Designing a nanobody against KhpA

A surface that mixes charged side chains, exposed backbone and small nonpolar patches poses an awkward chemical problem: a binder must cover the nonpolar parts without stranding polar groups that were well served by water. The site considered here was such a surface, made of helices and neighboring loops on the RNA-binding protein KhpA from Armatimonadota (the sequence may represent one domain). The binder was a nanobody of 113 residues. All structures and binding outcomes below were computed, and no affinity was measured.

Target sequence: MSAEPTSPNEDPVAGLLLCIVRGIVDQPDRVELRSIDHGSETSYEVAVAQEDLGKVIGRQGRVANALRQAARAAAMPTRRRVQVEIVS

Starting nanobody: DVQLQASGGGSVQAGGSLRLSCVASQNILRNSVVGWYRQVPGSQRERVALILGGVTKYAGSVEGRFTISRDNAKNSIYLQMNNLKPEDSAVYYCRATGLRSYWGQGTQVTVSS

Structure prediction before any mutation:
Amino acid sequence: MSAEPTSPNEDPVAGLLLCIVRGIVDQPDRVELRSIDHGSETSYEVAVAQEDLGKVIGRQGRVANALRQAARAAAMPTRRRVQVEIVS
Amino acid sequence: DVQLQASGGGSVQAGGSLRLSCVASQNILRNSVVGWYRQVPGSQRERVALILGGVTKYAGSVEGRFTISRDNAKNSIYLQMNNLKPEDSAVYYCRATGLRSYWGQGTQVTVSS
Repeated sequence: MSAEPTSPNEDPVAGLLLCIVRGIVDQPDRVELRSIDHGSETSYEVAVAQEDLGKVIGRQGRVANALRQAARAAAMPTRRRVQVEIVS
Repeated sequence: DVQLQASGGGSVQAGGSLRLSCVASQNILRNSVVGWYRQVPGSQRERVALILGGVTKYAGSVEGRFTISRDNAKNSIYLQMNNLKPEDSAVYYCRATGLRSYWGQGTQVTVSS
């Protein structure tokens, strides 16, 4: 397994997650993304400022779940499983 | 390899104006969070202004006095600074953040009372 930064031009899921999260938060310049490729699965870790964490999780986790659904939809052409974790 | 070059600093008296420019060596600004930051010796770098798409955000201390703008055709970001105060004296840095962050070298602004 390897973990390397990926370009948004070559990873449409990463591009989508960054676009959505930066549109929600108050400090978009503190949003960072890491991805780890586990073969048939890719894990995305989206880091935000601590003050923005609640906005990205949402009430009862509903925003985070919508982000996961959007990521899965964007990953459908590649047929990869994706996981998304929001951290601060 | 992406480089940002900031310029336009200088010395002015309080109440004066300066315009900072930051030129990117490649066309990276369209899809990035772009902004200006400043730092005085002994302090951490402070966010001054950001632009993402058509949305701008400013630090409270500069709102109404500073204007960030972008010219994608020239790969350039600007900061118009009006009604300058001695508290605005700092080294100003531009930054572009996509998947990676790129920083300019900085340009000194000195405001005399």

Residues are numbered sequentially along each chain, not by an antibody scheme. In the starting model, the binder's Y37, R47 and R95 made polar contacts with target D29, and its K57 paired with target D26. Binder V33, L50 and L52 covered the area around target R22, P28 and D29, while G98 and L99 of CDR3 met R22 and the target's N-terminal region. Every mutation was made in the binder, and each mutant was compared with the baseline, the best design up to that point.

Mutant 1. V33I, in CDR1, was predicted to bind worse. The valine had rested against target R22, P28 and D29, but the mutant could not be placed reliably on the target. Isoleucine adds only one carbon while keeping the branch next to the backbone, so its particular shape may have suited this spot poorly.

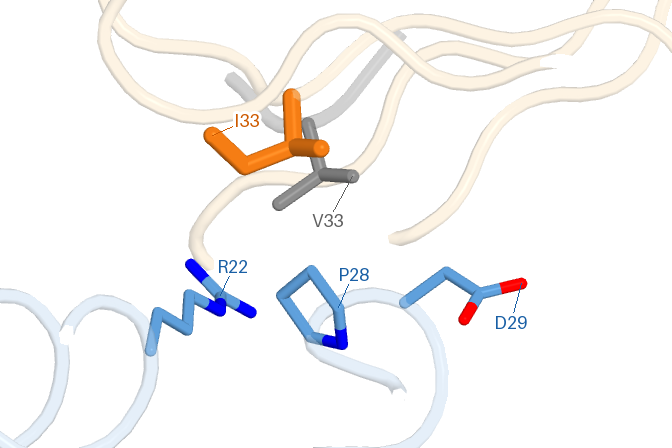
V33I laid onto the earlier pose near target R22, P28 and D29, with the old side chain gray, the new one orange and target residues blue. These views use one predicted model apiece and draw its polar contacts as dashes; the text goes by what most predictions agree on, which may be fewer bonds.

Mutant 2. K57R in CDR2 and L99G in CDR3 together gave a predicted loss. K57 had formed a salt bridge and a backbone hydrogen bond with target D26, and L99 had touched target T6, S7, P8 and L18. No dependable complex emerged. Arginine keeps the charge, whereas glycine removes a whole nonpolar side chain, making L99G the likelier, though unproven, cause.

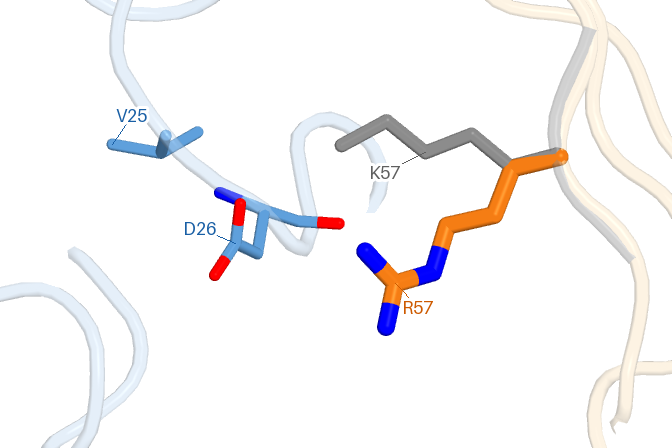
K57R superimposed on the earlier pose, with target V25 and D26.

Mutant 3. The calculation disfavored L52Y in CDR2 combined with R95P in CDR3. L52 had lain against target R22, and R95 had held target D29 through both its charge and its backbone. The mutant's position was uncertain. Proline can supply neither of those bonds and restricts the chain, but the bulkier tyrosine could also have contributed.

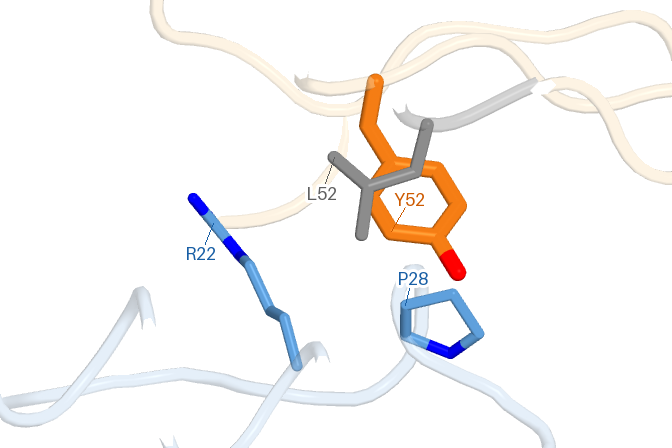
L52Y beside target R22 and P28.

Mutant 4. With T97D and G98S, both in CDR3, computed binding went down. T97 had only grazed target R22 and D29, while the backbone of G98 had hydrogen-bonded to R22. Aspartate might have been drawn to the arginine or repelled by D29, but without a trustworthy model neither effect could be established, nor separated from that of the serine.

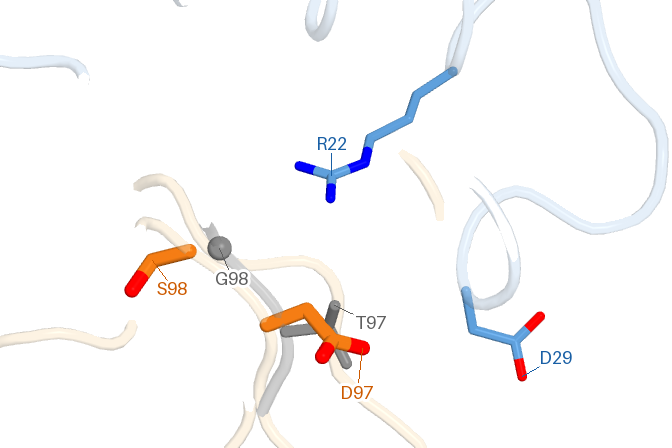
T97D and G98S overlaid on the earlier pose, near target R22 and D29.

Mutant 5. G98A with L99G was inferior by the score, and its binding mode was unresolved. Alanine could in principle keep the backbone bond from position 98 to target R22, but glycine could not replace the leucine's contacts with target T6, S7, P8 and L18. This second loss involving L99G suggested a need for a side chain there, although the mutation was never tested alone.

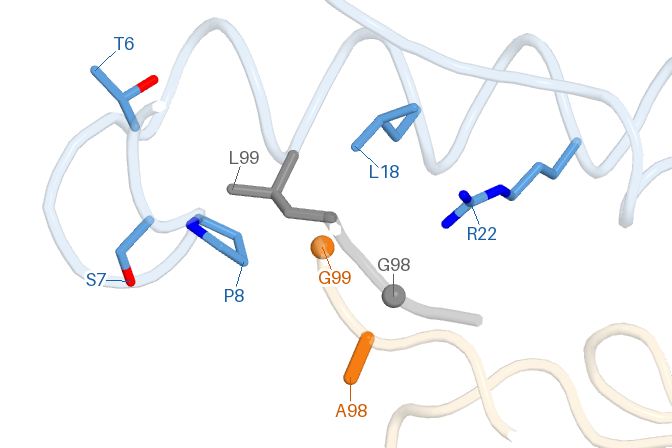
L99G and G98A placed on the earlier pose, with target T6, S7, P8, L18 and R22.

Mutant 6. L50Q in CDR2, paired with G98R, was predicted to bind worse. L50 had covered target P28 and D29, and G98 had bonded to target R22. The mutant found no convincing fit. A polar amide is a poor partner for a proline ring, and a new arginine near R22 risks repulsion, so either mutation could have been responsible.

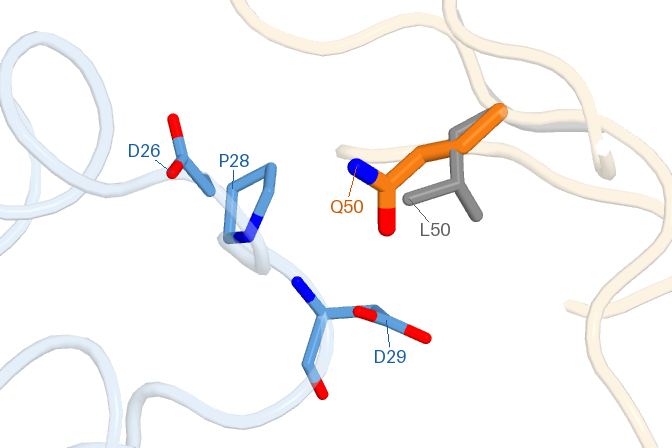
L50Q laid onto the earlier pose beside target D26, P28 and D29.

Mutant 7. V33L with G98F produced a predicted gain. Binder L33 still touched target P28 and D29, though it no longer registered against R22. F98 kept the backbone bond to R22 and added contacts with target S7, P8 and G15. Binder L99 traded target P8 for P5, and R95 lost its salt bridge to D29. The new surface covered by the ring plausibly outweighed these losses, but the leucine's share was unknown. Both mutations entered the baseline.

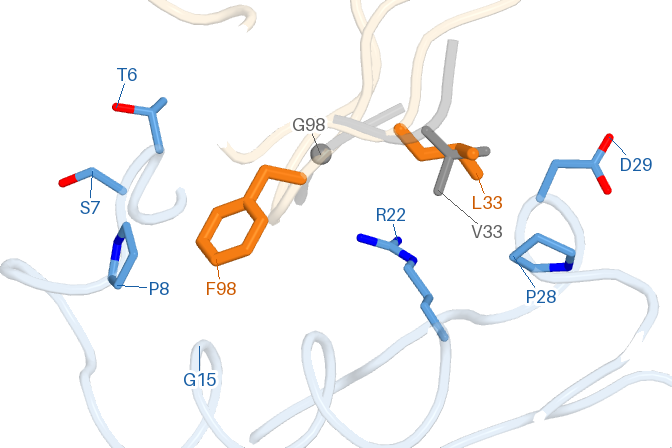
G98F and V33L among target T6, S7, P8, G15, R22, P28 and D29.

Mutant 8. F98I lowered computed binding. Isoleucine preserved the backbone bond to target R22 and the contact with P8, but did not reach S7 or G15. Since this was a single mutation, it indicated that nonpolar character was not enough: the length and flat face of phenylalanine probably mattered too.

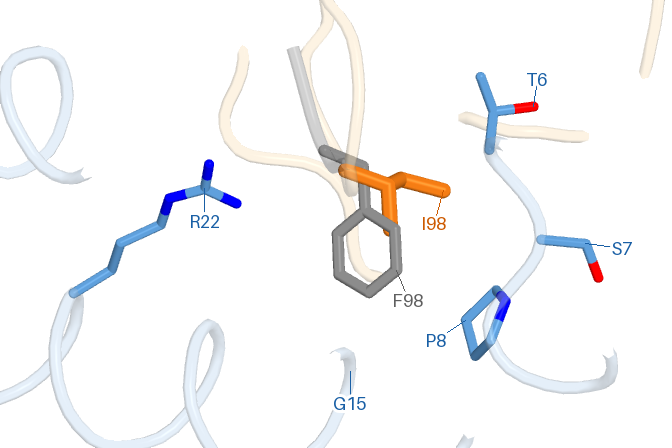
F98I with target T6, S7, P8, G15 and R22.

Mutant 9. K57L together with F98I was also disfavored. In this baseline K57 lay against target P28, and F98 reached target S7, P8 and G15. The double mutant could not be positioned with any certainty, whereas F98I alone had kept an interface. That difference hinted at a further cost from replacing the long, positive lysine with leucine.

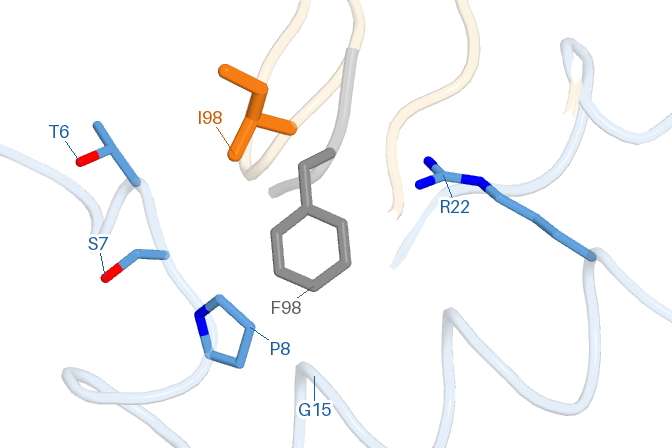
F98I superimposed on the earlier pose, near target T6, S7, P8, G15 and R22.

Mutant 10. L52R led to a predicted loss. The leucine had leaned against target R22, and after its replacement the complex was poorly defined. Bringing a second positive side chain up to that arginine was a likely source of repulsion.

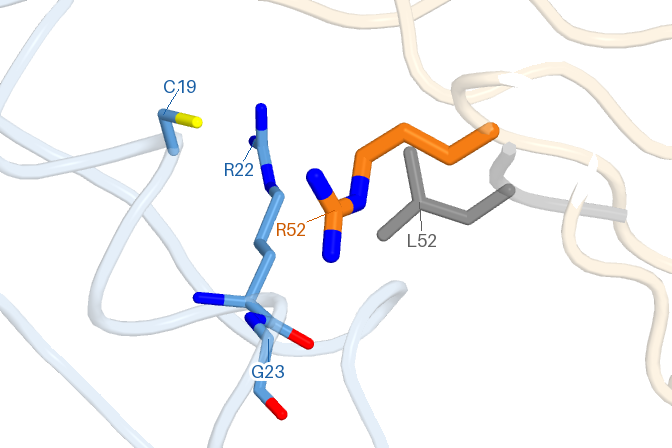
L52R next to target C19, R22 and G23.

Mutant 11. Y102F, in CDR3, left computed binding essentially unchanged. The tyrosine had only brushed target T6, and the phenylalanine made no lasting contact. The hydroxyl apparently contributed little at this edge of the interface, and the baseline kept Y102.

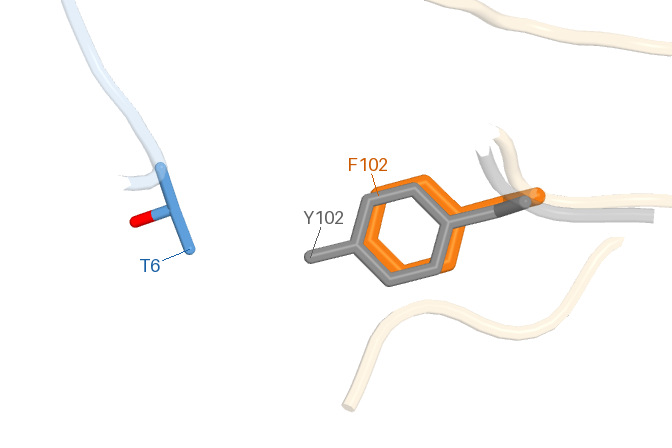
Y102F near target T6.

Mutant 12. N31Y in CDR1 with L52H was predicted to bind far better. N31 had made no persistent contact, whereas Y31 hydrogen-bonded to the backbone of target T6 and lay along T6, S7 and P8. H52 retained the contact with target R22 and added C19. Tyrosine offers both a ring and a hydroxyl to an exposed loop, and histidine, usually uncharged, can sit beside arginine. This mutant did not separate their contributions, and both were carried forward.

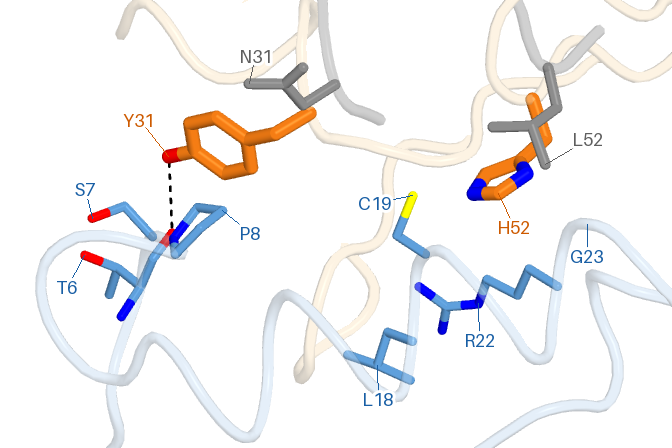
L52H and N31Y with target T6, S7, P8, L18, C19, R22 and G23.

Mutant 13. Computed binding rose with R30T in CDR1 and T97E. Binder position 30 had no steady contact before or after. T97 had scarcely reached target R22, but E97 formed a salt bridge with it and also bonded to it through the binder backbone. F98 gained target A14, while R95 lost its bond to the backbone of target D29. The new charge pair was the most visible explanation, although an indirect effect of R30T remained possible. The pair joined the baseline.

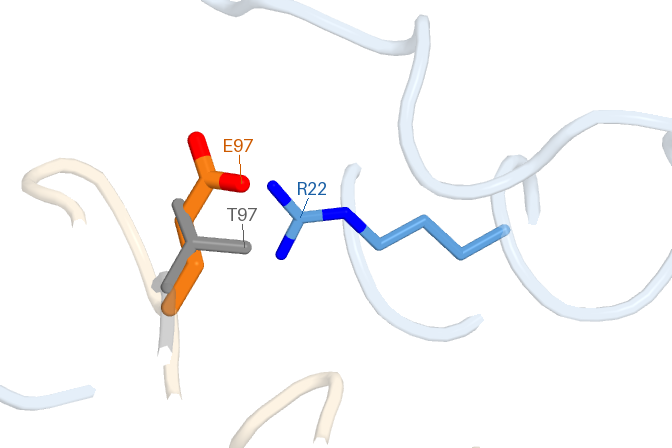
T97E beside target R22.

Mutant 14. V34L, in CDR1, was superior by the score and was retained. Neither valine nor leucine made a sustained contact with the target, so the contacts did not explain the gain. The larger side chain may have altered packing within the nanobody.

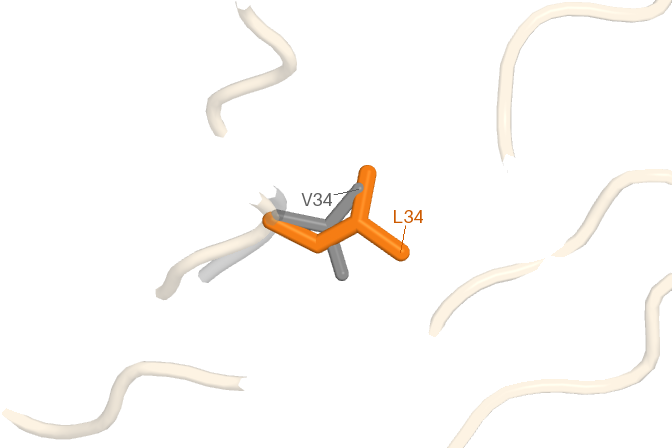
V34L, with no target residue close enough to be drawn.

Mutant 15. L33V with K57Y caused a large predicted loss. Binder L33 had been touching target R22, P28 and D29, and K57 had lain against target D26 and P28. The mutant had no credible placement. Valine had made those same contacts in the starting design, which cast some suspicion on the uncharged, bulky tyrosine beside D26, but the remodelled interface might also have come to depend on leucine.

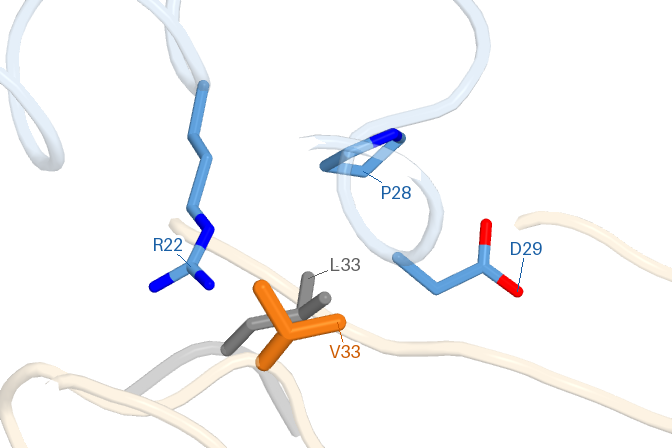
L33V near target R22, P28 and D29.

Mutant 16. The calculation favored K57R with L99V. R57 kept the contacts with target D26 and P28 and added a hydrogen bond to the backbone of target V25. V99 still touched target E4 and P5 but gave up target L18 and L33, while F98 gained P5. Arginine's broad hydrogen-bonding group plausibly helped, and a smaller nonpolar residue was evidently acceptable at 99. Both were kept. K57R had also been part of mutant 2, a reminder that a paired loss need not count against both partners.

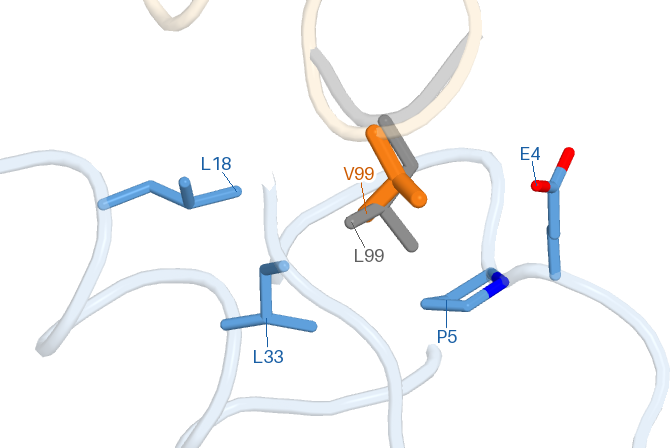
L99V with target E4, P5, L18 and L33.

Mutant 17. Y31N, which restored the original asparagine, was predicted to bind worse. The shorter side chain still touched target P8 but lost S7 and the hydrogen bond to the T6 backbone. This reversal isolated a contribution from the tyrosine, probably through its reach, without showing that it explained the whole gain of mutant 12.

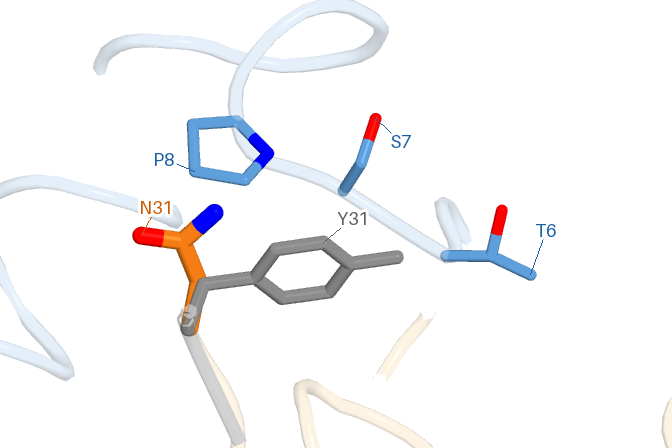
Y31N alongside target T6, S7 and P8.

Mutant 18. With Y31P and F98H, computed binding fell sharply. P31 made none of the tyrosine's contacts. F98 had spanned target P5 through P8 as well as A14, G15 and L18, whereas H98 retained only P8, G15 and the backbone bond to R22. The binder shifted: V99 moved from target E4 and P5 to A14 and L18, R57 gained a bond to the D26 backbone, and R100 lost its salt bridge to E4. Weakening both rings' hold on the N-terminal loop probably cost more than the new contacts returned.

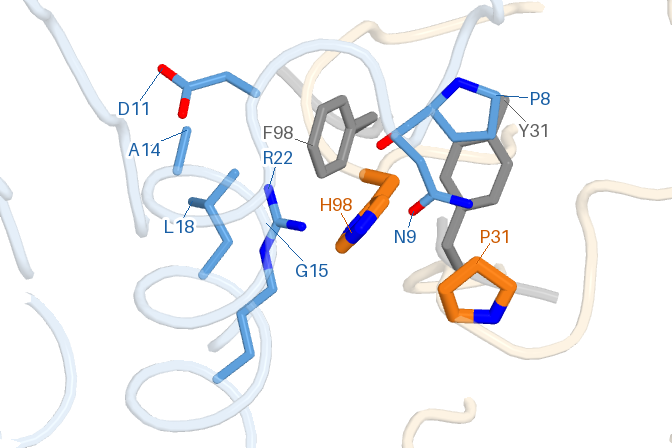
F98H and Y31P with target P8, N9, D11, A14, G15, L18 and R22.

Mutant 19. L33P with L50W was far inferior by the score. Both binder leucines had covered target P28 and D29, with binder L33 also touching R22, and no reliable complex survived their replacement. Proline may have distorted the backbone and tryptophan may have crowded the patch, but the two effects could not be told apart.

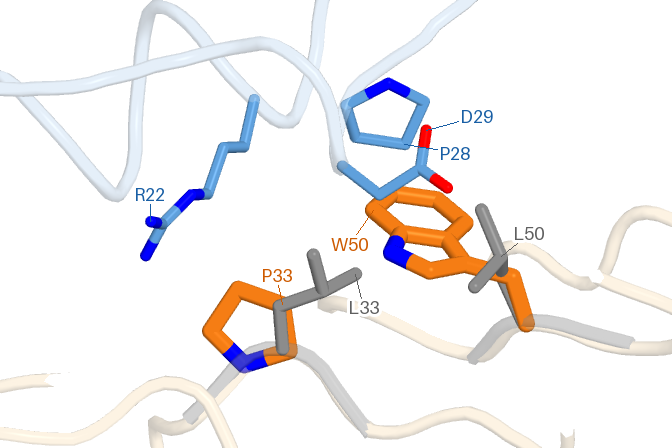
L33P and L50W overlaid on the earlier pose, with target R22, P28 and D29.

The best design overall was mutant 16, which carried R30T, N31Y, V33L, V34L, L52H, K57R, T97E, G98F and L99V. It was predicted to bind far better than the starting nanobody, and its interface was modelled with confidence.

Final nanobody: DVQLQASGGGSVQAGGSLRLSCVASQNILTYSLLGWYRQVPGSQRERVALIHGGVTRYAGSVEGRFTISRDNAKNSIYLQMNNLKPEDSAVYYCRAEFVRSYWGQGTQVTVSS

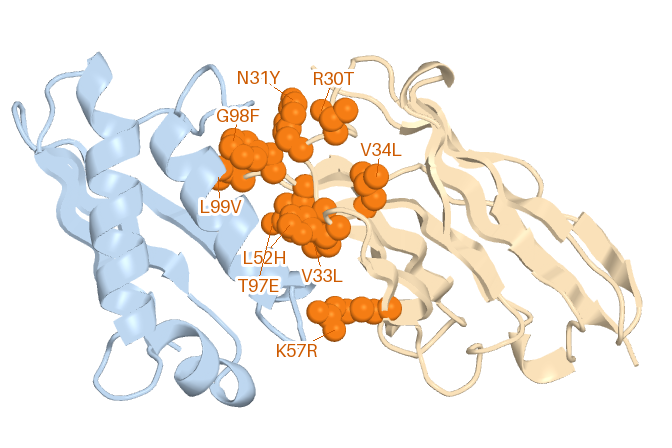
The whole final complex, with the target pale blue, the binder pale orange and the side chains that differ from the start as orange spheres.

For this target, the predictions favored two aromatic side chains against the N-terminal loop. Tyrosine at binder position 31 reached the backbone of target T6, and phenylalanine at 98 covered both that loop and the helix at target A14, G15 and L18. Single mutations supported both choices. Beside them, a modest nonpolar residue at 99 met target E4 and P5, and binder R100 paired with E4.

Around target R22, the favored design had glutamate at 97, uncharged histidine at 52 and backbone hydrogen bonds from 97 and 98. At target P28 and D29 it used leucines at 33 and 50, with Y37 and R47 of the framework satisfying the aspartate. A long, positive side chain at 57 suited the target's V25 to P28 stretch. Leucine at 34 was also favored, for reasons the contacts did not reveal.

The calculations argued most directly against arginine at binder position 52, isoleucine at 33 or 98, and asparagine at 31. On the weaker evidence of paired mutations, they also discouraged glycine at 99, proline at 31, 33 or 95, glutamine or tryptophan at 50, and loss of the positive charge at 57.